Reading an antibody interface against a DUF5666 protein

The target is a DUF5666 domain-containing protein from Myxococcota, possibly just one domain of it: MGRRMRLVAASSLGLGFGFGVALVPAVAQQEKAPQGEMEVTGPVTNLSGTCPSLQFTIATQQVTTDANTEFDDGTCDAIVNGLAVEVEGMVGSDGVLAAEEVDLKVD

The starting binder is an antibody Fv with a heavy chain (HC) and a light chain (LC): VH: QVQLQESGPGLVQPSQSLSITCTVSGFSLTDSRVHWVRQSPGKGLEWLGVISKSGNTKYNAAFISRLSISKDNSKSQVFFKMNSLQTNDTAIYFCVRRSVIPTEDVYWGQGTLVTVSA VL: DVLMTQTPLSLPVSLGDQASISCRSSQTLLSSNGNSNLEWYLQKPGQSPKLLIYKASNRASGVPDRFSGSGSGTDFTLKISRVEAADLGVYYCFQKLQGIGTFGGGTKLEIK

Predicted starting complex, target first:
């Protein structure tokens, strides 16, 4: 129930074990750390754009899609405000999640 | 620690069906996609299909009429079935773990040789 | 279908040479964030393929600096600045637009 949104904050700045915002320590974690990787789940809000290039929000996370985004359990055209989705992708320096996959959580 | 291992029949007669099981460990099939790829002397690497986290499949158009991929998440197994084999289907068949996240490693099984011969 | 064309099919070299391999897709691989979803693999005899480059220009874990990928959209190049014996084998480019994969035909890097 409390898994409507999951943030995996990862950083590879590698400045020793100083945890600032999104900093990750050490060489081994830097090699394996998913830089900017994020998975979020929740209802779509503020939907705009034209498939396959959509923009929307899940809670506070801005999301974009494009022709490289894979849509699962539905099509891009089925995405509407209020639909629960799971989005996995990479967060850029602008804080926007560029979706690699959108899984539609239909009934 | 991610591992994939293919188990197949070795030898198949023409017109028969091929079944290969990919057993995975070190990751969950609910969190990753599994792809199937084969390698033959004449064509190098050929992508065959994929099964998504949720169990949806996509296939190479040349194989879609005779290929079926399924899985059992609780057994950590992916199943590959291809019908109507011919001698040019002789190849090494691989299962491959890929994340949709491109920064994660790509893990290949060791491959299983399937020979199609009368 | 997305077609992937590699040239050359065979690339004989001497150790220490620079090698350059081309890959061309029939459709753009460019995403909205400016990345091109093109991968390079090396397969040595008797081994599974290994990822060298992802998103056209990023080296995979453990891949030496002498490998570099470049290009965007439809035209891509893999360069090896100084070929070593460990680099010999068959190189493949790969795309996965809309979840449908396609390999290039392969380029055999071999000693002349």
């Amino acid at each position: 129930m409390g898994r409507r949104m999951r943030l995996v904050a990862a950083s590879s700045l590698g400045l020793g074990f100083g945890f600032g915002v999104a900093l990750v320590p050490a060489v081994a974690q830097q090699e394996k750390a998913p830089q900017g990787e994020m998975e979020v789940t929740g209802p779509v809000t503020n939907l705009s754009g034209t498939c396959p290039s959509l923009q929307f929000t899940i809670a506070t996370q801005q999301v974009t899609t494009d022709a490289n985004t894979e849509f699962d359990d539905g099509t891009c055209d089925a995405i509407v405000n209020g639909l629960a989705v799971e989005v996995e992708g990479m967060v850029g320096s602008d804080g926007v999640l560029a979706a690699e996959e959108v899984d539609l959580k239909v009934d | 620690q991610v591992q994939l291992q293919e188990s197949g029949p070795g030898l198949v007669q023409p017109s028969q069906s091929l079944s290969i099981t990919c057993t995975v460990s070190g990751f969950s099939l609910t969190d990753s996609r599994v792809h199937w790829v084969r390698q033959s002397p004449g064509k190098g690497l050929e992508w065959l299909g994929v099964i998504s986290k949720s169990g949806n499949t996509k296939y190479n158009a040349a194989f879609i009429s005779r290929l079926s991929i399924s899985k059992d998440n609780s057994k950590s197994q992916v199943f590959f079935k291809m019908n109507s084999l011919q001698t040019n289907d002789t190849a090494i068949y691989f299962c491959v773990r890929r994340s949709v996240i491109p920064t994660e490693d790509v893990y290949w099984g060791q491959g299983t040789l399937v020979t199609v011969s009368a | 279908d997305v077609l992937m064309t590699q040239t050359p099919l065979s690339l004989p070299v001497s150790l220490g040479d620079q090698a350059s391999i081309s890959c061309r897709s029939s459709q753009t691989l460019l995403s909205s964030n400016g990345n091109s979803n093109l991968e390079w693999y090396l397969q040595k005899p008797g081994q599974s393929p290994k990822l060298l480059i992802y998103k056209a220009s990023n080296r995979a874990s453990g891949v030496p600096d002498r490998f570099s990928g470049s290009g965007s959209g439809t035209d891509f190049t893999l360069k090896i600045s100084r070929v070593e014996a460990a680099d010999l084998g068959v190189y493949y480019c790969f795309q996965k637009l809309q979840g449908i994969g396609t390999f290039g035909g392969g380029t055999k890097l071999e000693i002349k």

The site is strongly acidic. Target strands present Glu37, Glu70, Asp72, Glu88, Glu100 and Glu101, and its loops add Asp66, Ala67, Asn68 and Asp73. HC CDR1 and CDR2 meet the carboxylates with salt bridges and hydrogen bonds, HC CDR3 lies against the strands, and the LC holds the Asp66 to Asn68 loop.

Every structure and binding effect here is computed, and none is measured. Binder residues are marked HC or LC, and all others belong to the target. Numbering is sequential along each chain and follows no antibody scheme. Each candidate is made from the best design so far and compared with it.

Q: What does LC K96F do?

A: It brings a large predicted loss. LC Lys96, in CDR3, only grazes Glu100, yet with phenylalanine the complex cannot be modelled confidently. A positive charge may matter near this acidic surface even without close contact, or the ring may disturb the loop.

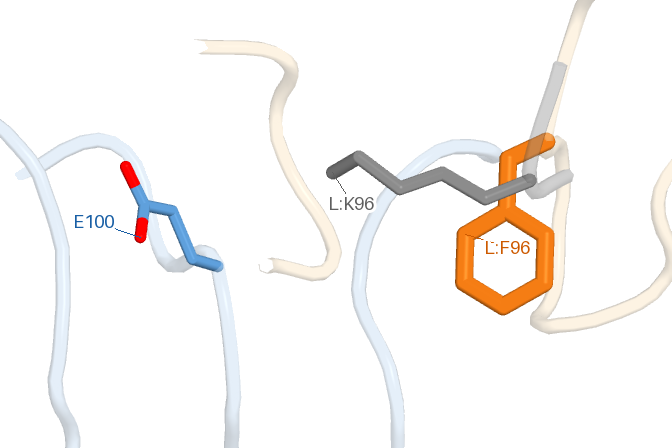
LC K96F is shown with target Glu100, with the old side chain gray, the new one orange and target residues blue. Throughout, dashed lines are the polar contacts of just the one model drawn; the discussion ignores those that don't recur across predictions.

Q: How does LC L29W fare?

A: It ranks about the same and is not kept. Leucine and tryptophan both just brush Asn68 from CDR1, so the ring finds no new partner. HC Pro102 leaves Met90 and LC Lys55 loses its salt bridge to Glu100, at no apparent net cost.

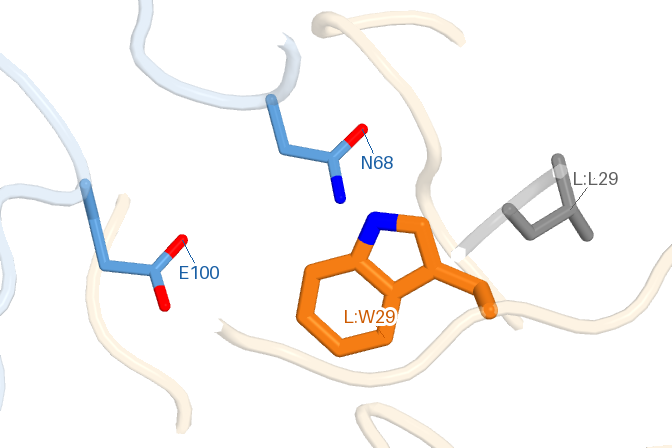
LC L29W appears with target Asn68 and Glu100.

Q: What follows from HC S54F?

A: Predicted affinity decreases, and the pose becomes uncertain. HC Ser54, in CDR2, hydrogen bonds to Asp72 and Asp73. Phenylalanine has no side-chain donor for them and probably puts a nonpolar ring among charges that prefer water.

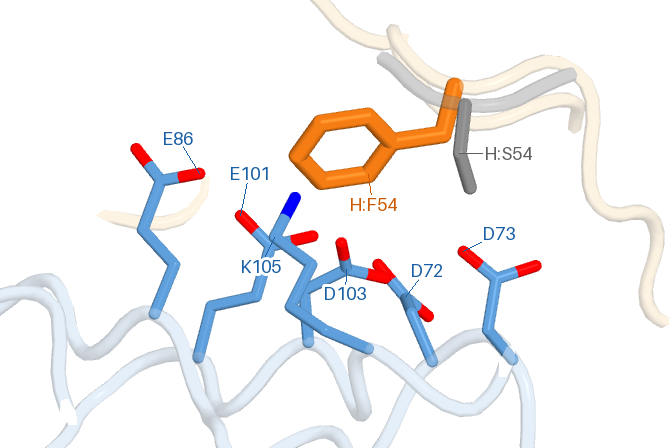
HC S54F is drawn with target residues including Asp72, Asp73 and Asp103.

Q: And HC S54L?

A: This candidate scores far below the best design so far. Leucine also removes the hydroxyl serving Asp72 and Asp73, and no reliable pose emerges. Since it is smaller than phenylalanine, lost polarity seems a likelier shared cause than bulk alone.

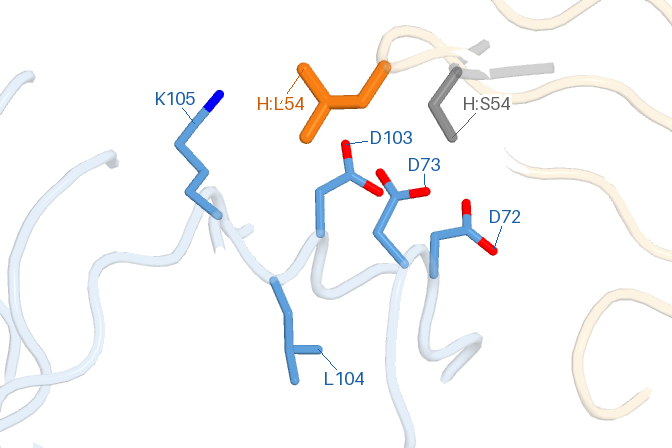
HC S54L is shown near target Asp72, Asp73 and Asp103.

Q: What is the effect of HC K58H?

A: It is predicted to destabilize the complex. The CDR2 lysine lightly touches Glu70, while histidine lightly touches Phe71. HC Ile101 and LC Gln98 gain contacts, but the HC Pro102 packing and LC Lys55 salt bridge disappear. LC L29W loses those too without penalty, so the cause may be histidine's weaker positive charge.

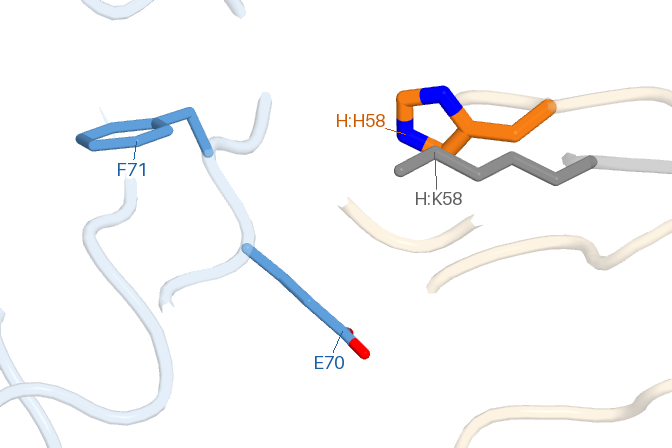
HC K58H appears with target Glu70 and Phe71.

Q: Where does HC K53N rank?

A: It ranks far lower. HC Lys53 forms salt bridges from CDR2 to Glu88 and Glu101, and the asparagine variant has no dependable pose. A short, neutral amide presumably lacks both the reach and the charge for this acidic cluster.

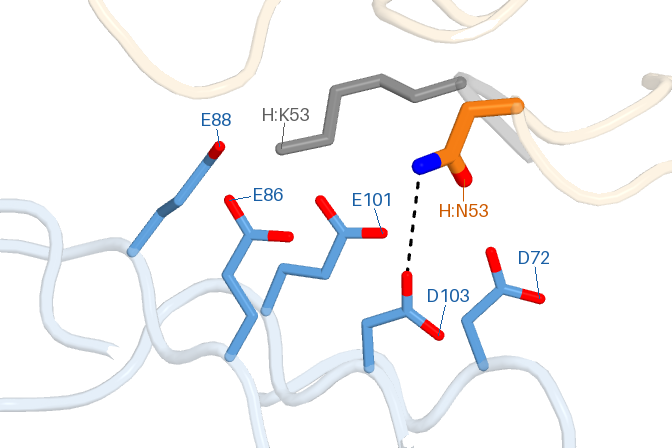
HC K53N is drawn with target residues including Glu88, Glu101 and Asp103.

Q: What happens with LC S32R/S61E/G99Y?

A: The result is a predicted loss, with the binder's placement left uncertain. Beforehand, LC Ser32 hydrogen bonds to Asp66, LC Ser61 has no lasting target contact, and LC Gly99 skims Glu70. Arginine or tyrosine could crowd the interface, and glutamate adds negative charge against an acidic target, but these effects cannot be separated.

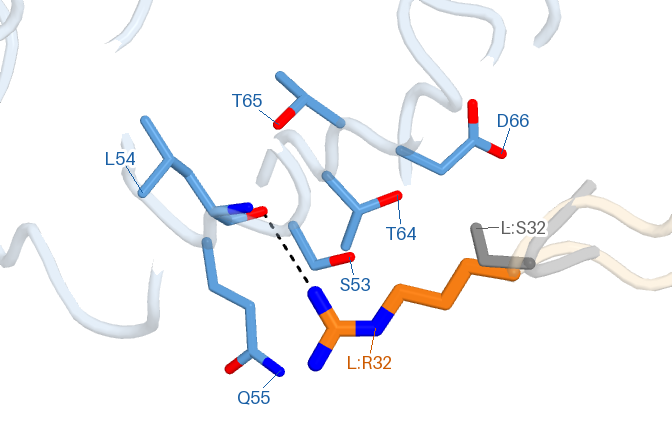
LC S32R is shown with target residues including Thr64, Thr65 and Asp66.

Q: How does HC S52N with LC L97S compare?

A: Predicted affinity is essentially unchanged, and neither substitution is kept. HC Asn52 preserves the hydrogen bond to Asp72, while LC Ser97 gives up leucine's packing on Ala67 and Asn68. The pose shifts: HC Arg33 and HC Lys58 now pair with Asp72, but HC Lys53 lets go of Glu101 and HC Ser54 of Asp72. These exchanges may roughly cancel.

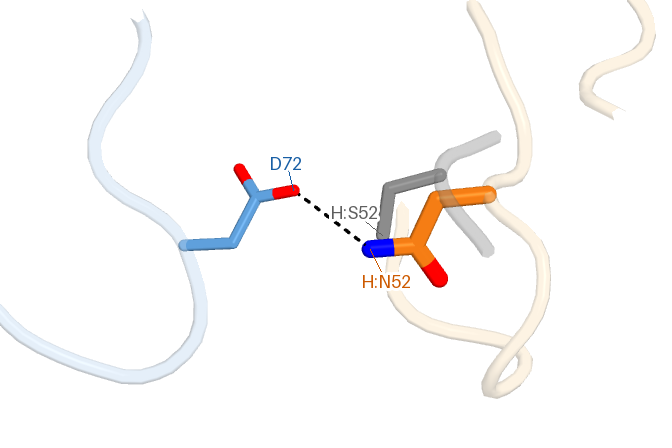
HC S52N appears with target Asp72.

Q: What comes of HC S54R/I101Y with LC S32H?

A: The candidate scores below the best design so far and cannot be placed with confidence. The substitutions replace the serines bonded to Asp72, Asp73 and Asp66, along with HC Ile101, which rests on Glu37, Glu88, Gly89 and Met90. Each new side chain is larger, so crowding is plausible, though none can be singled out.

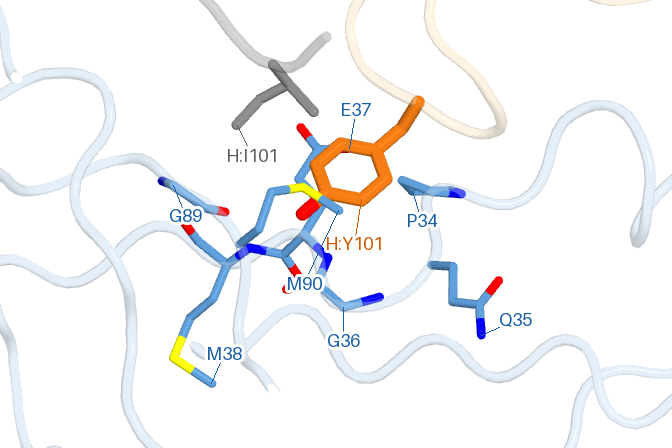
HC I101Y, laid onto the earlier design's pose, is shown with target residues including Glu37, Gly89 and Met90.

Q: What does LC L30N change?

A: The ranking holds about level, so leucine stays. Either residue makes only glancing contact with Asn68, suggesting that this CDR1 side chain contributes little.

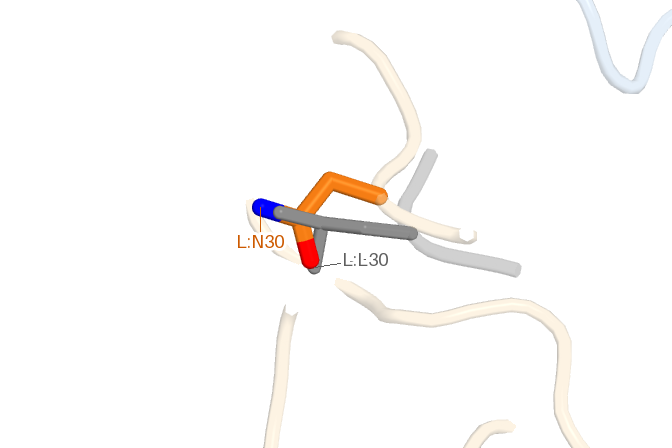
LC L30N is shown with no target residue close enough to draw.

Q: How does LC Q98N fare?

A: Predicted affinity increases, making this the best design so far. Shortening the CDR3 amide moves its light contact from Ala67 and Asn68 to Ala67 and Glu70, and HC Lys53 gains a salt bridge to Asp103. The local contacts explain little, so the benefit may be indirect.

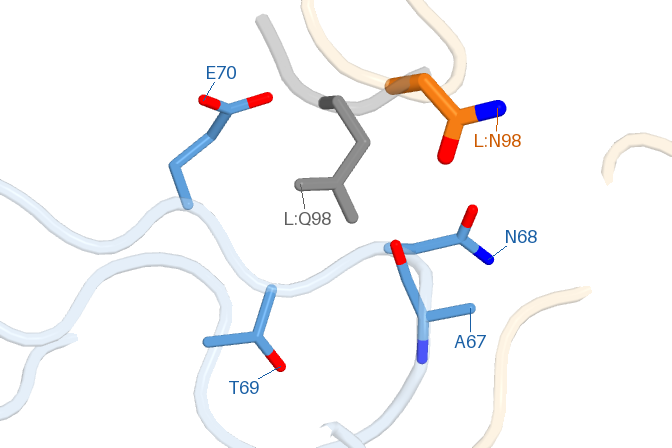
LC Q98N appears with target Ala67, Asn68, Thr69 and Glu70.

Q: What is the effect of LC S32N?

A: It is predicted to stabilize the complex and is carried forward. Serine's bonds go only to Asp66. Asparagine keeps the backbone hydrogen bond and packing there, and reaches Thr64 and the backbone of Thr65. An amide both donates and accepts hydrogen bonds, which probably suits this polar strand end. Elsewhere, HC CDR3 adds packing on Glu70 and Glu100, while HC Lys53 releases Glu88 and HC Asn56 releases Asp72.

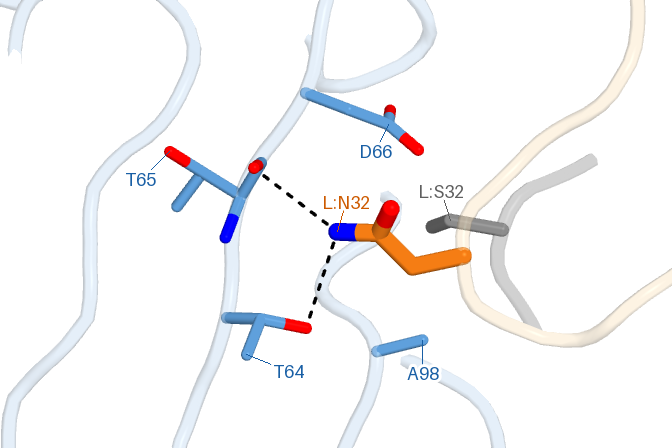
LC S32N is drawn with target Thr64, Thr65, Asp66 and Ala98.

Q: What does HC P102Y do?

A: There is no clear predicted gain or loss, and proline stays. In this background neither residue holds a consistent target contact from CDR3. Neighbouring HC Ile101 slips off Gly89, apparently with little consequence.

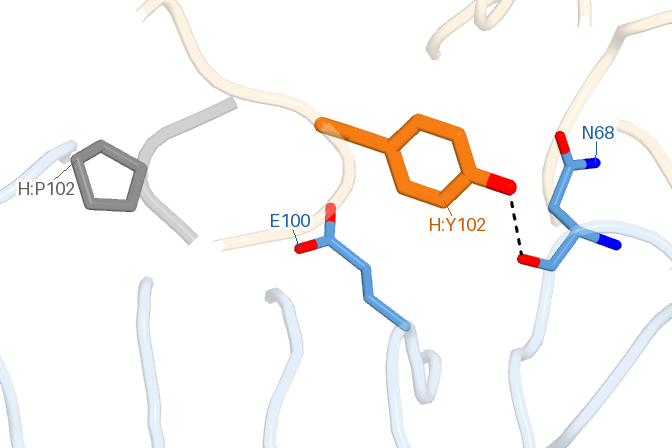
HC P102Y is shown with target Asn68 and Glu100, with the old binder laid onto the new pose.

Q: Where does HC S54N/I101M rank?

A: It ranks higher, and both substitutions are kept. Unlike phenylalanine or leucine, HC Asn54 can serve the aspartates: it hydrogen bonds to and packs against Asp72 and Asp73, and HC Asn56 gains bonds to both. Flexible HC Met101 keeps isoleucine's packing on Glu37, Glu88, Gly89 and Glu100 and extends to Met90. Either substitution could account for the predicted gain, which comes despite LC Asn33 and LC Lys55 losing their bonds to Glu100.

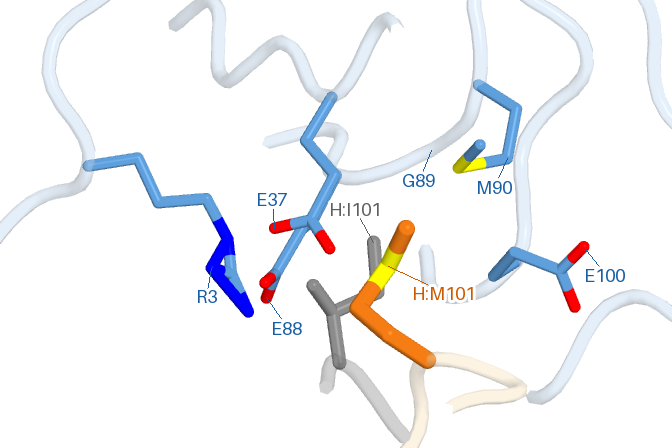
HC I101M appears with target residues including Glu37, Glu88, Gly89, Met90 and Glu100.

Q: What follows from LC N98Y/G99A?

A: Predicted affinity decreases sharply. LC Asn98 at this stage shares a backbone hydrogen bond with Ala67, which gives way to packing by tyrosine. LC Ala99 presses on Glu70, where glycine hardly touches, and HC Asn54 gains a bond to Asp103. The added methyl may strain CDR3 or crowd the carboxylate, but this candidate cannot divide the blame.

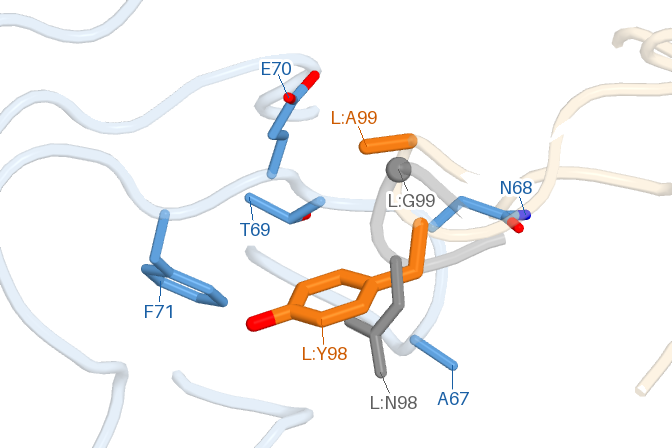
LC N98Y/G99A is shown with target Ala67, Asn68, Thr69, Glu70 and Phe71.

Q: How does HC S52T/P102Y with LC N98Y compare?

A: It scores above the best design so far and takes its place. HC Thr52 keeps the Asp72 hydrogen bond and adds packing. HC Tyr102 trades proline's contact with Glu100 for packing on Met1 and Glu37 and a hydrogen bond to Glu37, while HC Met101 leaves Met90. LC Tyr98 packs on Ala67 with the backbone bond intact, and the LC Leu29 backbone gains a bond to Asn68.

No single substitution can be credited, and HC P102Y alone is neutral in an earlier background. Still, LC Tyr98 is tolerated beside glycine, which casts suspicion on LC G99A in the previous candidate.

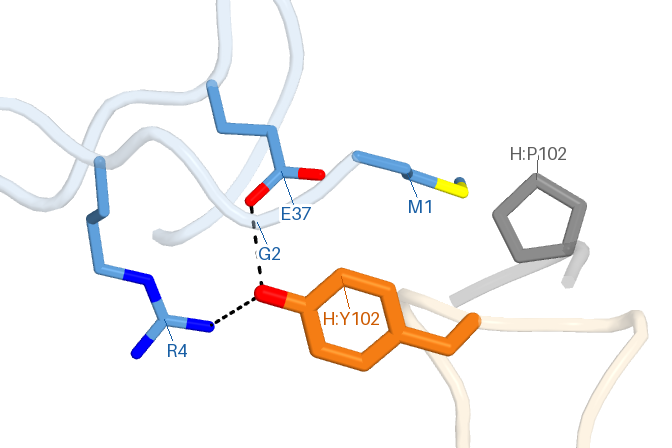
HC P102Y is drawn with target Met1, Gly2, Arg4 and Glu37, with the old binder laid onto the new pose.

Q: What is the effect of LC Y98H?

A: It gives a predicted loss, so tyrosine stays. Histidine keeps both the backbone bond and the packing at Ala67, but the LC Leu29 bond to Asn68 disappears. The larger ring may better support the neighbouring loop, although the direct contacts do not distinguish the two.

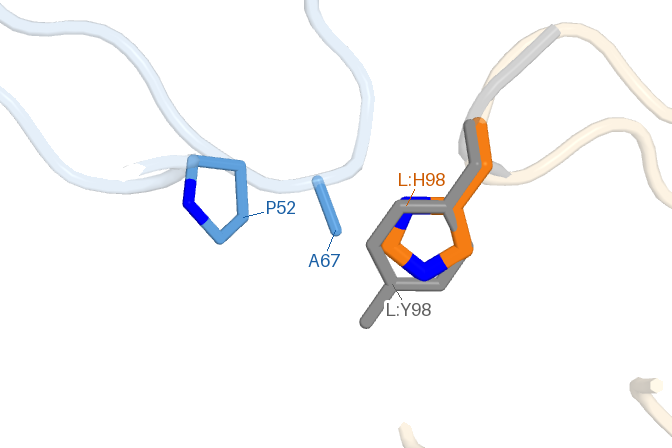
LC Y98H appears with target Pro52 and Ala67.

The best design overall carries HC S52T/S54N/I101M/P102Y and LC S32N/Q98Y. It ranks far higher than the start and has a confidently predicted interface.

Its sequence is: VH: QVQLQESGPGLVQPSQSLSITCTVSGFSLTDSRVHWVRQSPGKGLEWLGVITKNGNTKYNAAFISRLSISKDNSKSQVFFKMNSLQTNDTAIYFCVRRSVMYTEDVYWGQGTLVTVSA VL: DVLMTQTPLSLPVSLGDQASISCRSSQTLLSNNGNSNLEWYLQKPGQSPKLLIYKASNRASGVPDRFSGSGSGTDFTLKISRVEAADLGVYYCFQKLYGIGTFGGGTKLEIK

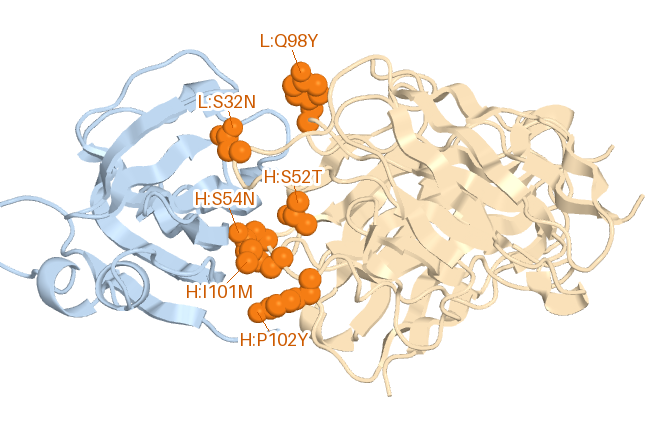
The whole final complex shows the target in pale blue, the binder in pale orange and the side chains that differ from the start as orange spheres.

For this target, the predictions favor positive charges facing the carboxylates. HC Arg33 pairs with Glu70 and Glu101, HC Lys53 with Glu101 and Asp103, and LC Lys96 with Glu70. Around Asp72 and Asp73 they favor compact hydrogen-bond donors, such as HC Thr52, Asn54 and Asn56. An amide at LC 32 suits Thr64, Thr65 and Asp66.

Packing comes from HC Val100 and Met101, whose nonpolar side chains lie across the strands, and from HC Tyr102, which also offers Glu37 a hydrogen bond. LC Leu97 and Tyr98 cover the Ala67 and Asn68 loop, with tyrosine preferred to histidine. The side chains at LC 29 and 30 appear more forgiving.

The predictions argue against hydrophobic residues at HC 54 and against giving up the lysines at HC 53, HC 58 or LC 96. More tentatively, since these substitutions appear only in combinations, they favor keeping glycine at LC 99 and avoiding bulky residues at LC 32.